# Mutating an antibody Fv against a bacterial CsbD family protein

The target was a bacterial CsbD family protein: MNWDQIEGRWKQMRGHVKREWGRLTDDDLDEIEGQQEKLVGLVQEAYGVKREEADRQVRNWFDRL

The starting Fv, numbered sequentially along each chain, was: VH: EVKLVESGGGLVKPGGSLKLSCTASGIILSKFSMSWVRQIPEKRLEWVASIYRLGKIKYPDSVKGRFTISRDNVRNILYLQMSSLRSEDTALYYCARNEQFDYWGQGTLVTVSS VL: DIVMTQAAFSNPVTLGTSASISCRSTKSLLNSDGNNNLYWYLQKPGQSPQLLIYQASNRYSGVPDRFSSSGSGTDFTLRISRVEAEDVGVYYCAQSDLGIYTFGGGTKLEIK

The two are predicted to dock like this:
Amino acid sequence: MNWDQIEGRWKQMRGHVKREWGRLTDDDLDEIEGQQEKLVGLVQEAYGVKREEADRQVRNWFDRL
Amino acid sequence: EVKLVESGGGLVKPGGSLKLSCTASGIILSKFSMSWVRQIPEKRLEWVASIYRLGKIKYPDSVKGRFTISRDNVRNILYLQMSSLRSEDTALYYCARNEQFDYWGQGTLVTVSS
Amino acid sequence: DIVMTQAAFSNPVTLGTSASISCRSTKSLLNSDGNNNLYWYLQKPGQSPQLLIYQASNRYSGVPDRFSSSGSGTDFTLRISRVEAEDVGVYYCAQSDLGIYTFGGGTKLEIK
């Protein structure tokens, strides 16, 4: 699966993201809309981590799909 | 205590413009998604704009291209710039905190009439 | 857009009895996370709306436990047990679908 496929299936995929990052709100998921850069940014904001760590978490999650 | 206060409403002719403000205290607006919601008295509530934490903006088709939501993070103020106003835009305009709309202001009345 | 439908009036109720308010959507509100993105608000006379229920079944902080909500998918019911005079007002349901919000037309609760 690639990020274009996640974006096209965002309504189905957003529940997986919310389960992985429980601090993300439904508003955050609405802002992300399946876009990797938005997910990284909101993980960074919600968890107070550096961008590199947020990016690593997102890549690890993506690889487990 | 969270408080939202709308202002800038008034009487305007069709085709005219207004800019609404929502001043906030007790919360930092840039940490939340925020919306404008309008109401014709004793009638349906209608969502008209949202701005998200990282700056994404959404509108319903009824106002898209005519209304612009924005935020001043330094002054902690949410704005709604309205243009090309129509009589059907006459309503009480609230600002509210997404996603639950758990905080609302008192509203500011916009009347669009000849 | 998802249309939310409510009857404009509830049957008038006697203080201390129960009331039910129905809300129907044109599409399922059940999200992939297992929650229904349905909300209930009360607008008391002369006031702004106030949140009662979020995600179809969760009472907002400070809302009495005599308010409850049930349903899933397209049909939802707000139940008010032991109705009090302060419960008078218009009850709105609302939904969010990918950040697009729509509200029901509101149901006015009347006391006999």
């Amino acid at each position: 699966m690639n990020w274009d496929q996640i974006e096209g299936r965002w309504k189905q995929m957003r529940g997986h993201v919310k389960r992985e990052w429980g601090r993300l709100t439904d508003d955050d998921l609405d802002e992300i809309e399946g876009q990797q850069e938005k997910l990284v940014g909101l993980v960074q904001e919600a968890y107070g981590v550096k961008r590199e760590e947020a990016d690593r978490q997102v890549r690890n999650w993506f690889d487990r799909l | 205590e969270v408080k939202l206060v709308e202002s800038g409403g008034g009487l305007v002719k069709p085709g005219g413009s207004l800019k609404l403000s929502c001043t906030a205290s007790g919360i930092i607006l840039s940490k939340f998604s925020m919306s404008w919601v309008r109401q014709i008295p004793e009638k349906r509530l209608e969502w008209v704009a949202s701005i998200y934490r990282l700056g994404k903006i959404k509108y319903p088709d009824s106002v898209k291209g005519r209304f612009t939501i924005s935020r001043d993070n330094v002054r902690n103020i949410l704005y709604l710039q309205m243009s090309s106003l129509r009589s059907e835009d006459t309503a009480l305009y609230y600002c509210a905190r997404n996603e639950q709309f758990d905080y609302w202001g008192q509203g500011t009345l916009v009347t669009v009439s000849s | 857009d998802i249309v939310m439908t409510q009857a404009a009036f509830s049957n008038p109720v006697t203080l201390g009895t129960s009331a039910s308010i129905s809300c129907r959507s044109t599409k399922s509100l059940l999200n992939s996370d297992g929650n229904n993105n349905l909300y209930w608000y009360l607008q008391k006379p002369g006031q702004s709306p106030q949140l009662l229920i979020y995600q179809a079944s969760n009472r907002y902080s400070g809302v009495p436990d005599r308010f409850s909500s049930s349903g899933s998918g397209t049909d939802f019911t707000l139940r008010i047990s032991r109705v009090e005079a302060e419960d008078v007002g218009v009850y709105y349901c609302a939904q969010s679908d990918l950040g697009i919000y729509t509200f029901g037309g509101g149901t006015k609760l009347e006391i006999k």

All structures and outcomes here were computer predictions, and none was measured.

## Heavy-chain Y52, R53 and N98 to R, A and D, with light-chain S96 to R

The first candidate combined heavy-chain Y to R at position 52, R to A at 53 and N to D at 98 with light-chain S to R at 96. In CDR-H2, Y52 had packed against target D27, D30 and E31, while R53 formed a salt bridge with D28 and a backbone hydrogen bond to E31. N98 lay against target D27, and S96 grazed D30.

It ranked far worse, with no reliable placement on the target. No single mutation could be blamed, although an aromatic surface and a salt-bridging side chain had gone together.

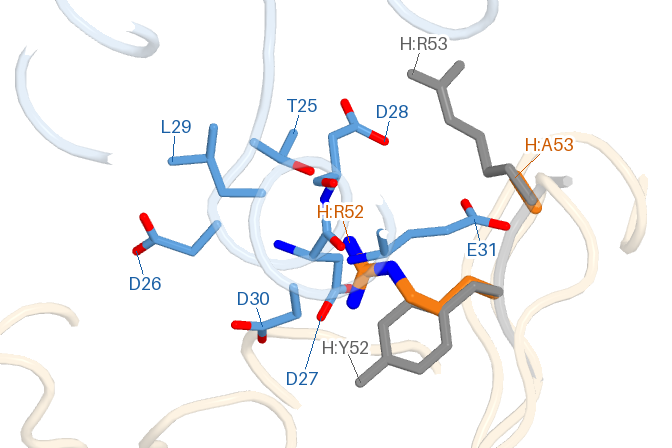
Heavy-chain Y to R at 52 and R to A at 53, overlaid on the parent pose near target D27, D28, D30 and E31, with old side chains gray, new ones orange and the target blue. In every panel, a dashed line is a polar contact in that particular model; only those that persist from model to model count as bonds in the text.

## Heavy-chain R to Y at position 53

This candidate changed only heavy-chain R53, the partner of target D28, to tyrosine. The predicted loss was large, and the binding mode became uncertain. Tyrosine offered bulk but no charge, which suggested that this acidic patch needed a cation.

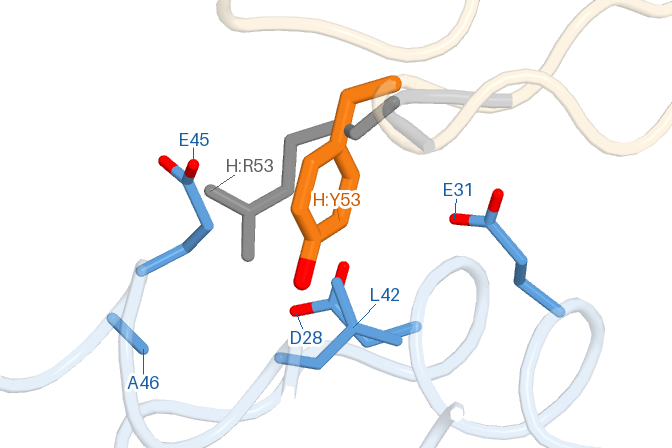
Heavy-chain R to Y at 53, overlaid on the parent pose near target D28, E31 and L42.

## Heavy-chain L to Y at position 54

Heavy-chain L54, replaced here by tyrosine, had nestled against target E31, G41 and L42, its backbone hydrogen bonding to E31. The candidate came out behind in the prediction. Y54 gained a hydrogen bond to target E45 but left G41, and neighboring R53 lost its backbone bond to E31. The ring probably fitted poorly enough to shift the loop.

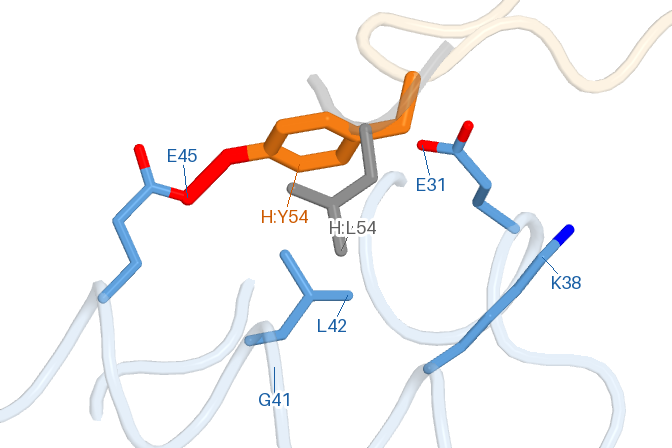
Heavy-chain L to Y at 54, with target E31, G41, L42 and E45.

## Light-chain S to N at position 32

In CDR-L1, the serine exchanged for asparagine had touched target Q12 and hydrogen bonded to the backbone of K11, Q12 and G15. The ranking hardly moved. N32 kept only the bond to K11, while heavy-chain contacts were both gained and lost, so the serine's full network appeared dispensable.

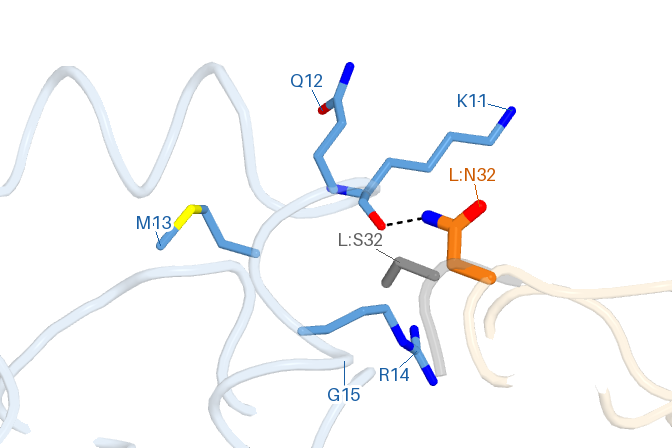
Light-chain S to N at 32, with target K11, Q12 and G15.

## Light-chain L to N at position 98

Asparagine next replaced light-chain L98, a CDR-L3 residue that only brushed target W10, K11, R14 and D30. The prediction was essentially level. N98 just reached D30, and the leucine had apparently contributed too little to be missed.

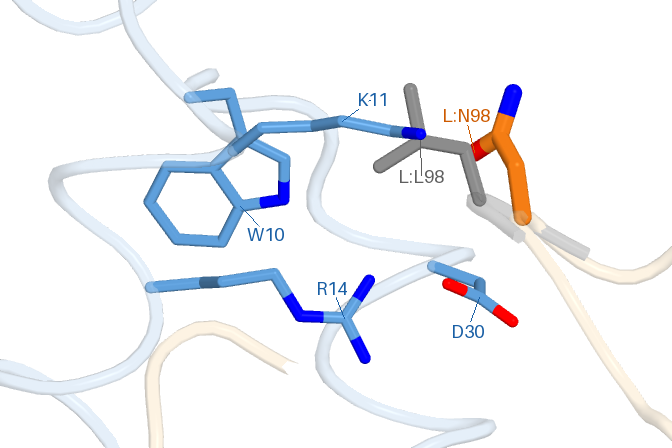
Light-chain L to N at 98, with target W10, K11, R14 and D30.

## Heavy-chain S to A at position 33

This mutation removed the hydroxyl from heavy-chain S33, which packed against target D27 from CDR-H1. It ranked better and became the parent sequence.

A33 still touched D27. Elsewhere contacts were only lost, including light-chain Y101's hydrogen bond to D27, so they did not explain the gain. Possibly it had been costly to bury a hydroxyl that made no bond to the target.

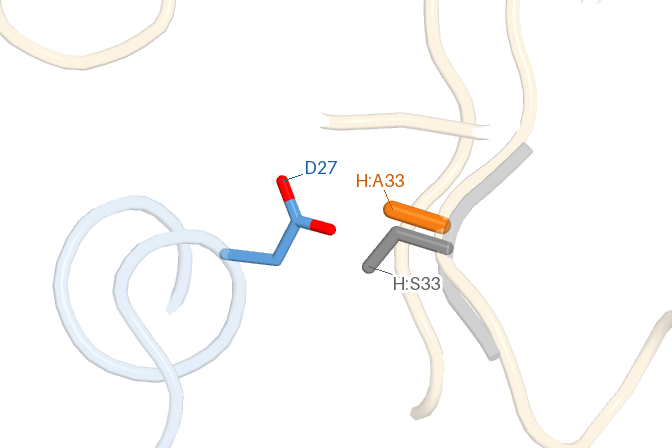
Heavy-chain S to A at 33, with target D27.

## Heavy-chain N to S at position 98

In the new parent, heavy-chain N98 of CDR-H3 made only glancing contact with target D27. Shortening it to serine was expected to hurt. S98 was similarly peripheral, but adjacent E99 lost its hydrogen bonds to the backbone of target D26 and D27. The longer amide may have helped hold the loop in position.

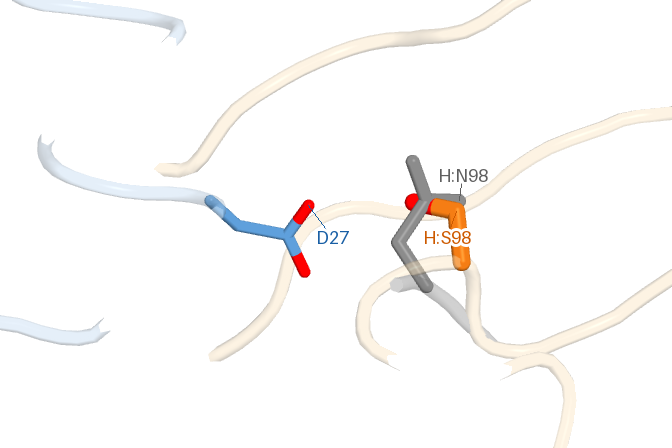
Heavy-chain N to S at 98, with target D27.

## Heavy-chain R to K at position 53

Lysine was substituted for heavy-chain R53, which still paired with target D28 and bonded through its backbone to E31. The candidate ranked about the same, and the parent stayed. K53 preserved both interactions and added a salt bridge to target E45. A long, positive side chain seemed sufficient, with or without a guanidinium group.

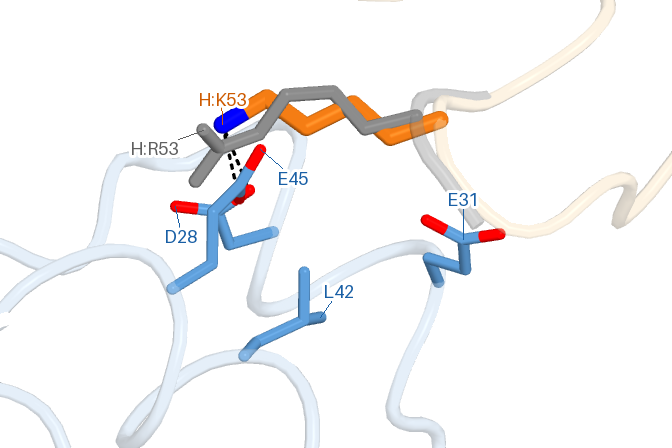
Heavy-chain R to K at 53, with target D28, E31 and E45.

## Heavy-chain R to S at position 53

The same arginine, bridging to target D28, was then changed to serine. This came out far behind in the prediction and gave no dependable pose. A small neutral residue did no better at rescuing the site than a large one, again pointing to charge.

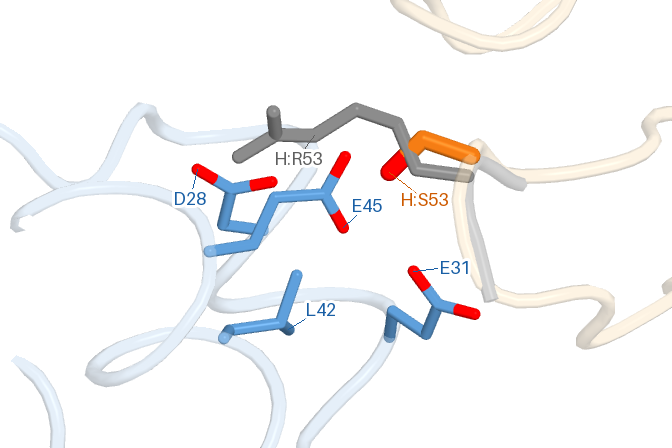
Heavy-chain R to S at 53, overlaid on the parent pose near target D28, E31 and E45.

## Light-chain L to F at position 98

Light-chain L98, which in this parent rested on target R14, became phenylalanine. The result was a predicted loss. F98 packed against both K11 and R14, but light-chain D97 lost its salt bridge to K11. The rigid ring may have gained its contact at the expense of that ion pair.

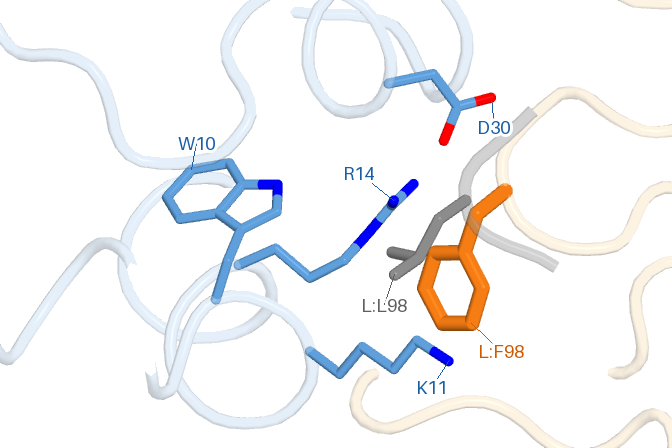
Light-chain L to F at 98, with target W10, K11 and R14.

## Heavy-chain Y52, G55 and E99 to K, R and N, with light-chain L98 to R

This candidate carried heavy-chain Y to K at position 52, G to R at 55 and E to N at 99, plus light-chain L to R at 98. Y52 had covered target D27, D30 and E31, and the G55 backbone bonded to E31. E99 hydrogen bonded to the backbone of target D26 and D27 despite their like charges, and L98 touched R14.

It ranked far worse and could not be docked with confidence. The individual effects were inseparable, but simply adding positive charge around an acidic site had not been enough.

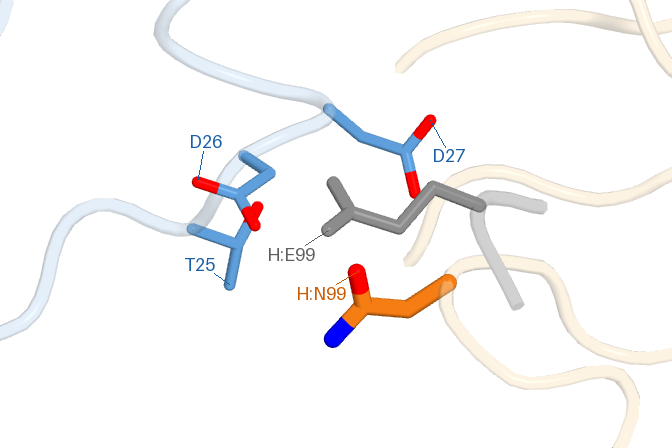
Heavy-chain E to N at 99, with target T25, D26 and D27.

## Heavy-chain K to S at position 56

Heavy-chain K56 in CDR-H2 had a salt bridge to target E33, along with packing and a backbone hydrogen bond to E31. Replacing it with serine was expected to help, and this candidate became the parent sequence.

S56 gave up the salt bridge, kept the other contacts and added hydrogen bonds to target E31 and K38. A short hydroxyl, able to donate and accept, probably suited this mixed-charge spot better than a flexible cation near K38.

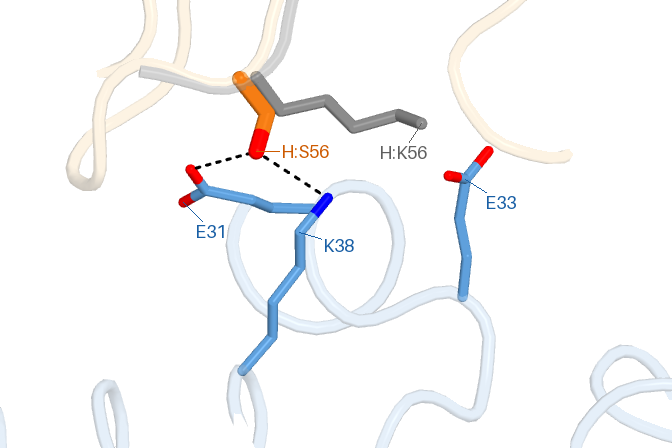
Heavy-chain K to S at 56, with target E31, E33 and K38.

## Heavy-chain N to Q at position 98

Heavy-chain N98, now packed against target D27, was lengthened to glutamine. There was no clear predicted gain or loss, and asparagine was retained. Q98 hydrogen bonded to D27. Taken with the serine result, this suggested that an amide of either length would serve.

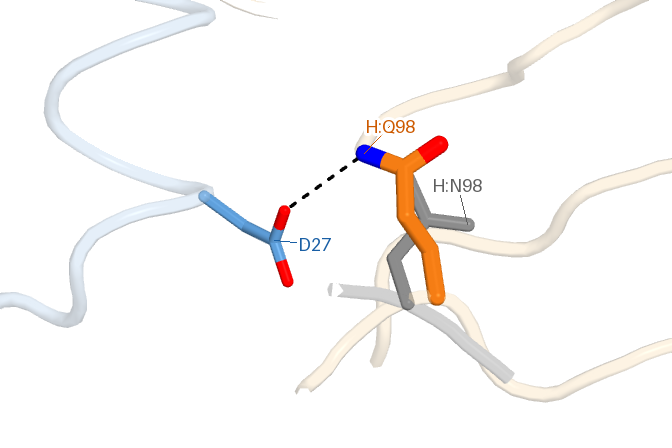
Heavy-chain N to Q at 98, with target D27.

## Heavy-chain F32 to N, with light-chain N31, S32 and L98 to D, Y and M

Heavy-chain F to N at position 32 was combined with light-chain N to D at 31, S to Y at 32 and L to M at 98. Neither F32 nor N31 had touched the target consistently. S32 contacted target Q12 and bonded to the backbone of K11 and G15, while L98 skimmed W10, K11, R14 and D30.

The candidate came out ahead in the prediction, and all four mutations entered the parent sequence. Light-chain Y32 packed on target K11 and Q12, and M98 on W10, K11 and R14; the other two still made no lasting contact. Heavy-chain R53, L54 and N98 gained contacts with target L42, K38 and D27, respectively, while light-chain D33 and Q55 lost their bonds to K18 and D26. Better packing along this target helix was a plausible cause, though no mutation was isolated.

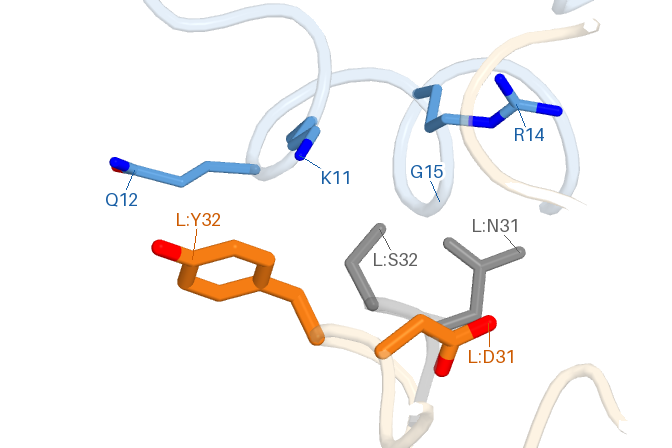
Light-chain S to Y at 32 and N to D at 31, with target K11, Q12, R14 and G15.

## Heavy-chain Y52, G55 and N98 to M, S and D, with light-chain D33 to E

Next came heavy-chain Y to M at position 52, G to S at 55 and N to D at 98, with light-chain D to E at 33. Y52 had lain across target D27, D30 and E31, G55 bonded to E31, and N98 to D27. D33 by now formed a salt bridge with target R19.

The combination ranked worse. S55 and E33 kept their predecessors' interactions, but M52 lost target D30, and D98 put a negative charge beside D27 in place of a hydrogen bond. Light-chain M98 also left R14. Reduced packing and repulsion could both have contributed.

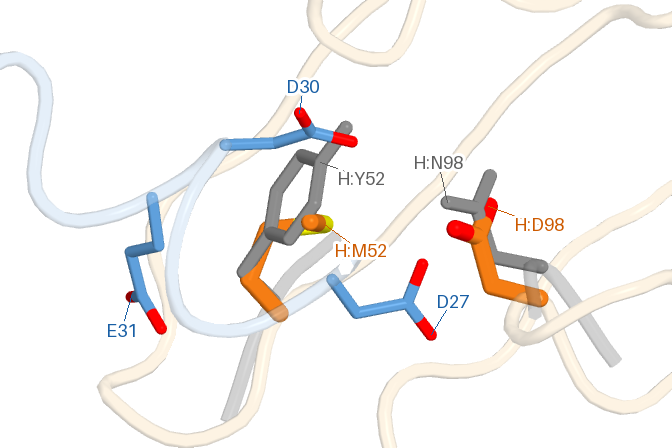
Heavy-chain Y to M at 52 and N to D at 98, with target D27, D30 and E31.

## Heavy-chain Y to F at position 52

Phenylalanine removed just the hydroxyl from heavy-chain Y52, whose side chain spanned target D27, D30 and E31. The candidate finished even with the parent in the prediction, and tyrosine stayed. F52 made the same contacts, implying that the ring did the work.

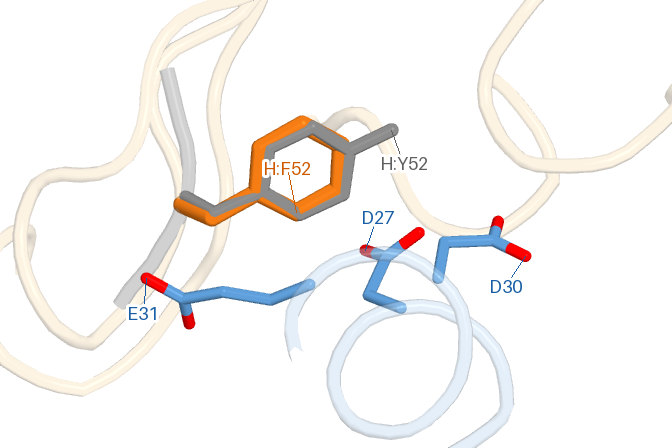
Heavy-chain Y to F at 52, with target D27, D30 and E31.

## Heavy-chain Y to H at position 52

Histidine then replaced the same tyrosine over target D27, D30 and E31. It was expected to hurt badly. H52 found a hydrogen bond to D28 but lost D30. Heavy-chain R53 and L54 lost their backbone bonds to E31, and R53 left L42. The smaller, more polar ring probably failed to seat CDR-H2.

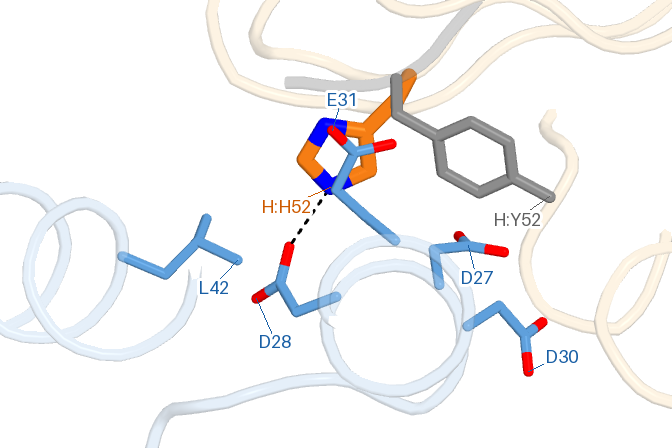
Heavy-chain Y to H at 52, with target D27, D28, D30, E31 and L42.

## Heavy-chain R to P at position 53

Proline was put in place of heavy-chain R53, which now packed on target L42 as well as bonding to D28 and E31. A large predicted loss followed, with no trustworthy pose. Proline lacked the charge, like the other poorly tolerated replacements, and also had no backbone NH to donate.

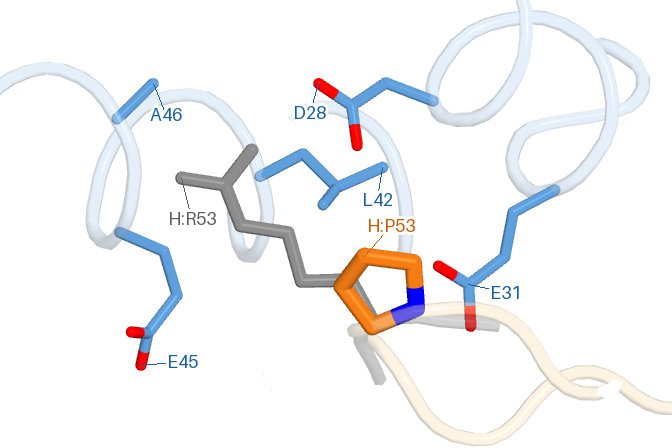
Heavy-chain R to P at 53, overlaid on the parent pose near target D28, E31 and L42.

## The final sequence and the target's preferences

The best design was the candidate that introduced light-chain Y32. In all, it carried heavy-chain F to N at 32, S to A at 33 and K to S at 56, and light-chain N to D at 31, S to Y at 32 and L to M at 98. It ranked far better than the start, with a confidently predicted interface.

Its sequence was: VH: EVKLVESGGGLVKPGGSLKLSCTASGIILSKNAMSWVRQIPEKRLEWVASIYRLGSIKYPDSVKGRFTISRDNVRNILYLQMSSLRSEDTALYYCARNEQFDYWGQGTLVTVSS VL: DIVMTQAAFSNPVTLGTSASISCRSTKSLLDYDGNNNLYWYLQKPGQSPQLLIYQASNRYSGVPDRFSSSGSGTDFTLRISRVEAEDVGVYYCAQSDMGIYTFGGGTKLEIK

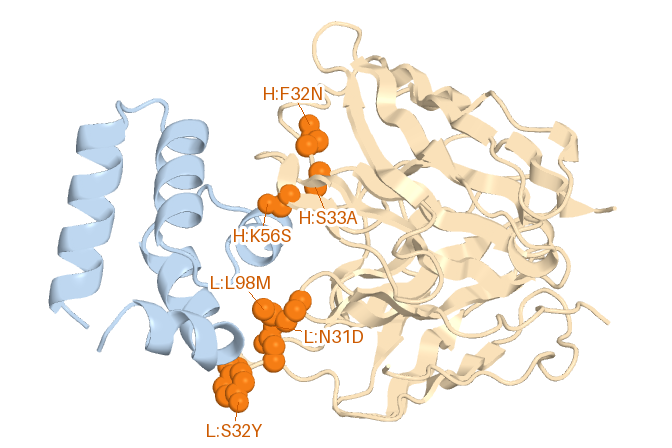
The final complex, with the target pale blue, the binder pale orange and side chains that differ from the start as orange spheres.

The predictions favored an interface anchored by CDR-H2 on the target's acidic D27 to E31 stretch. In the heavy chain, that meant Y or F at 52, R or K at 53 to pair with target D28, and leucine at 54 against G41 and L42, with the loop's backbone bonding to E31. They also favored serine at 56 between target E31 and K38, and alanine at 33 and an amide at 98 beside D27. Light-chain Y32 and M98 packed along the target's W10 to R14 segment, although they were favored only as part of a group.

The predictions argued against a neutral residue at heavy-chain 53, histidine at 52, serine at 98, and the aromatic rings tried at heavy-chain 54 and light-chain 98. Above all, they disfavored new contacts made at the cost of the bonds their neighbors already held.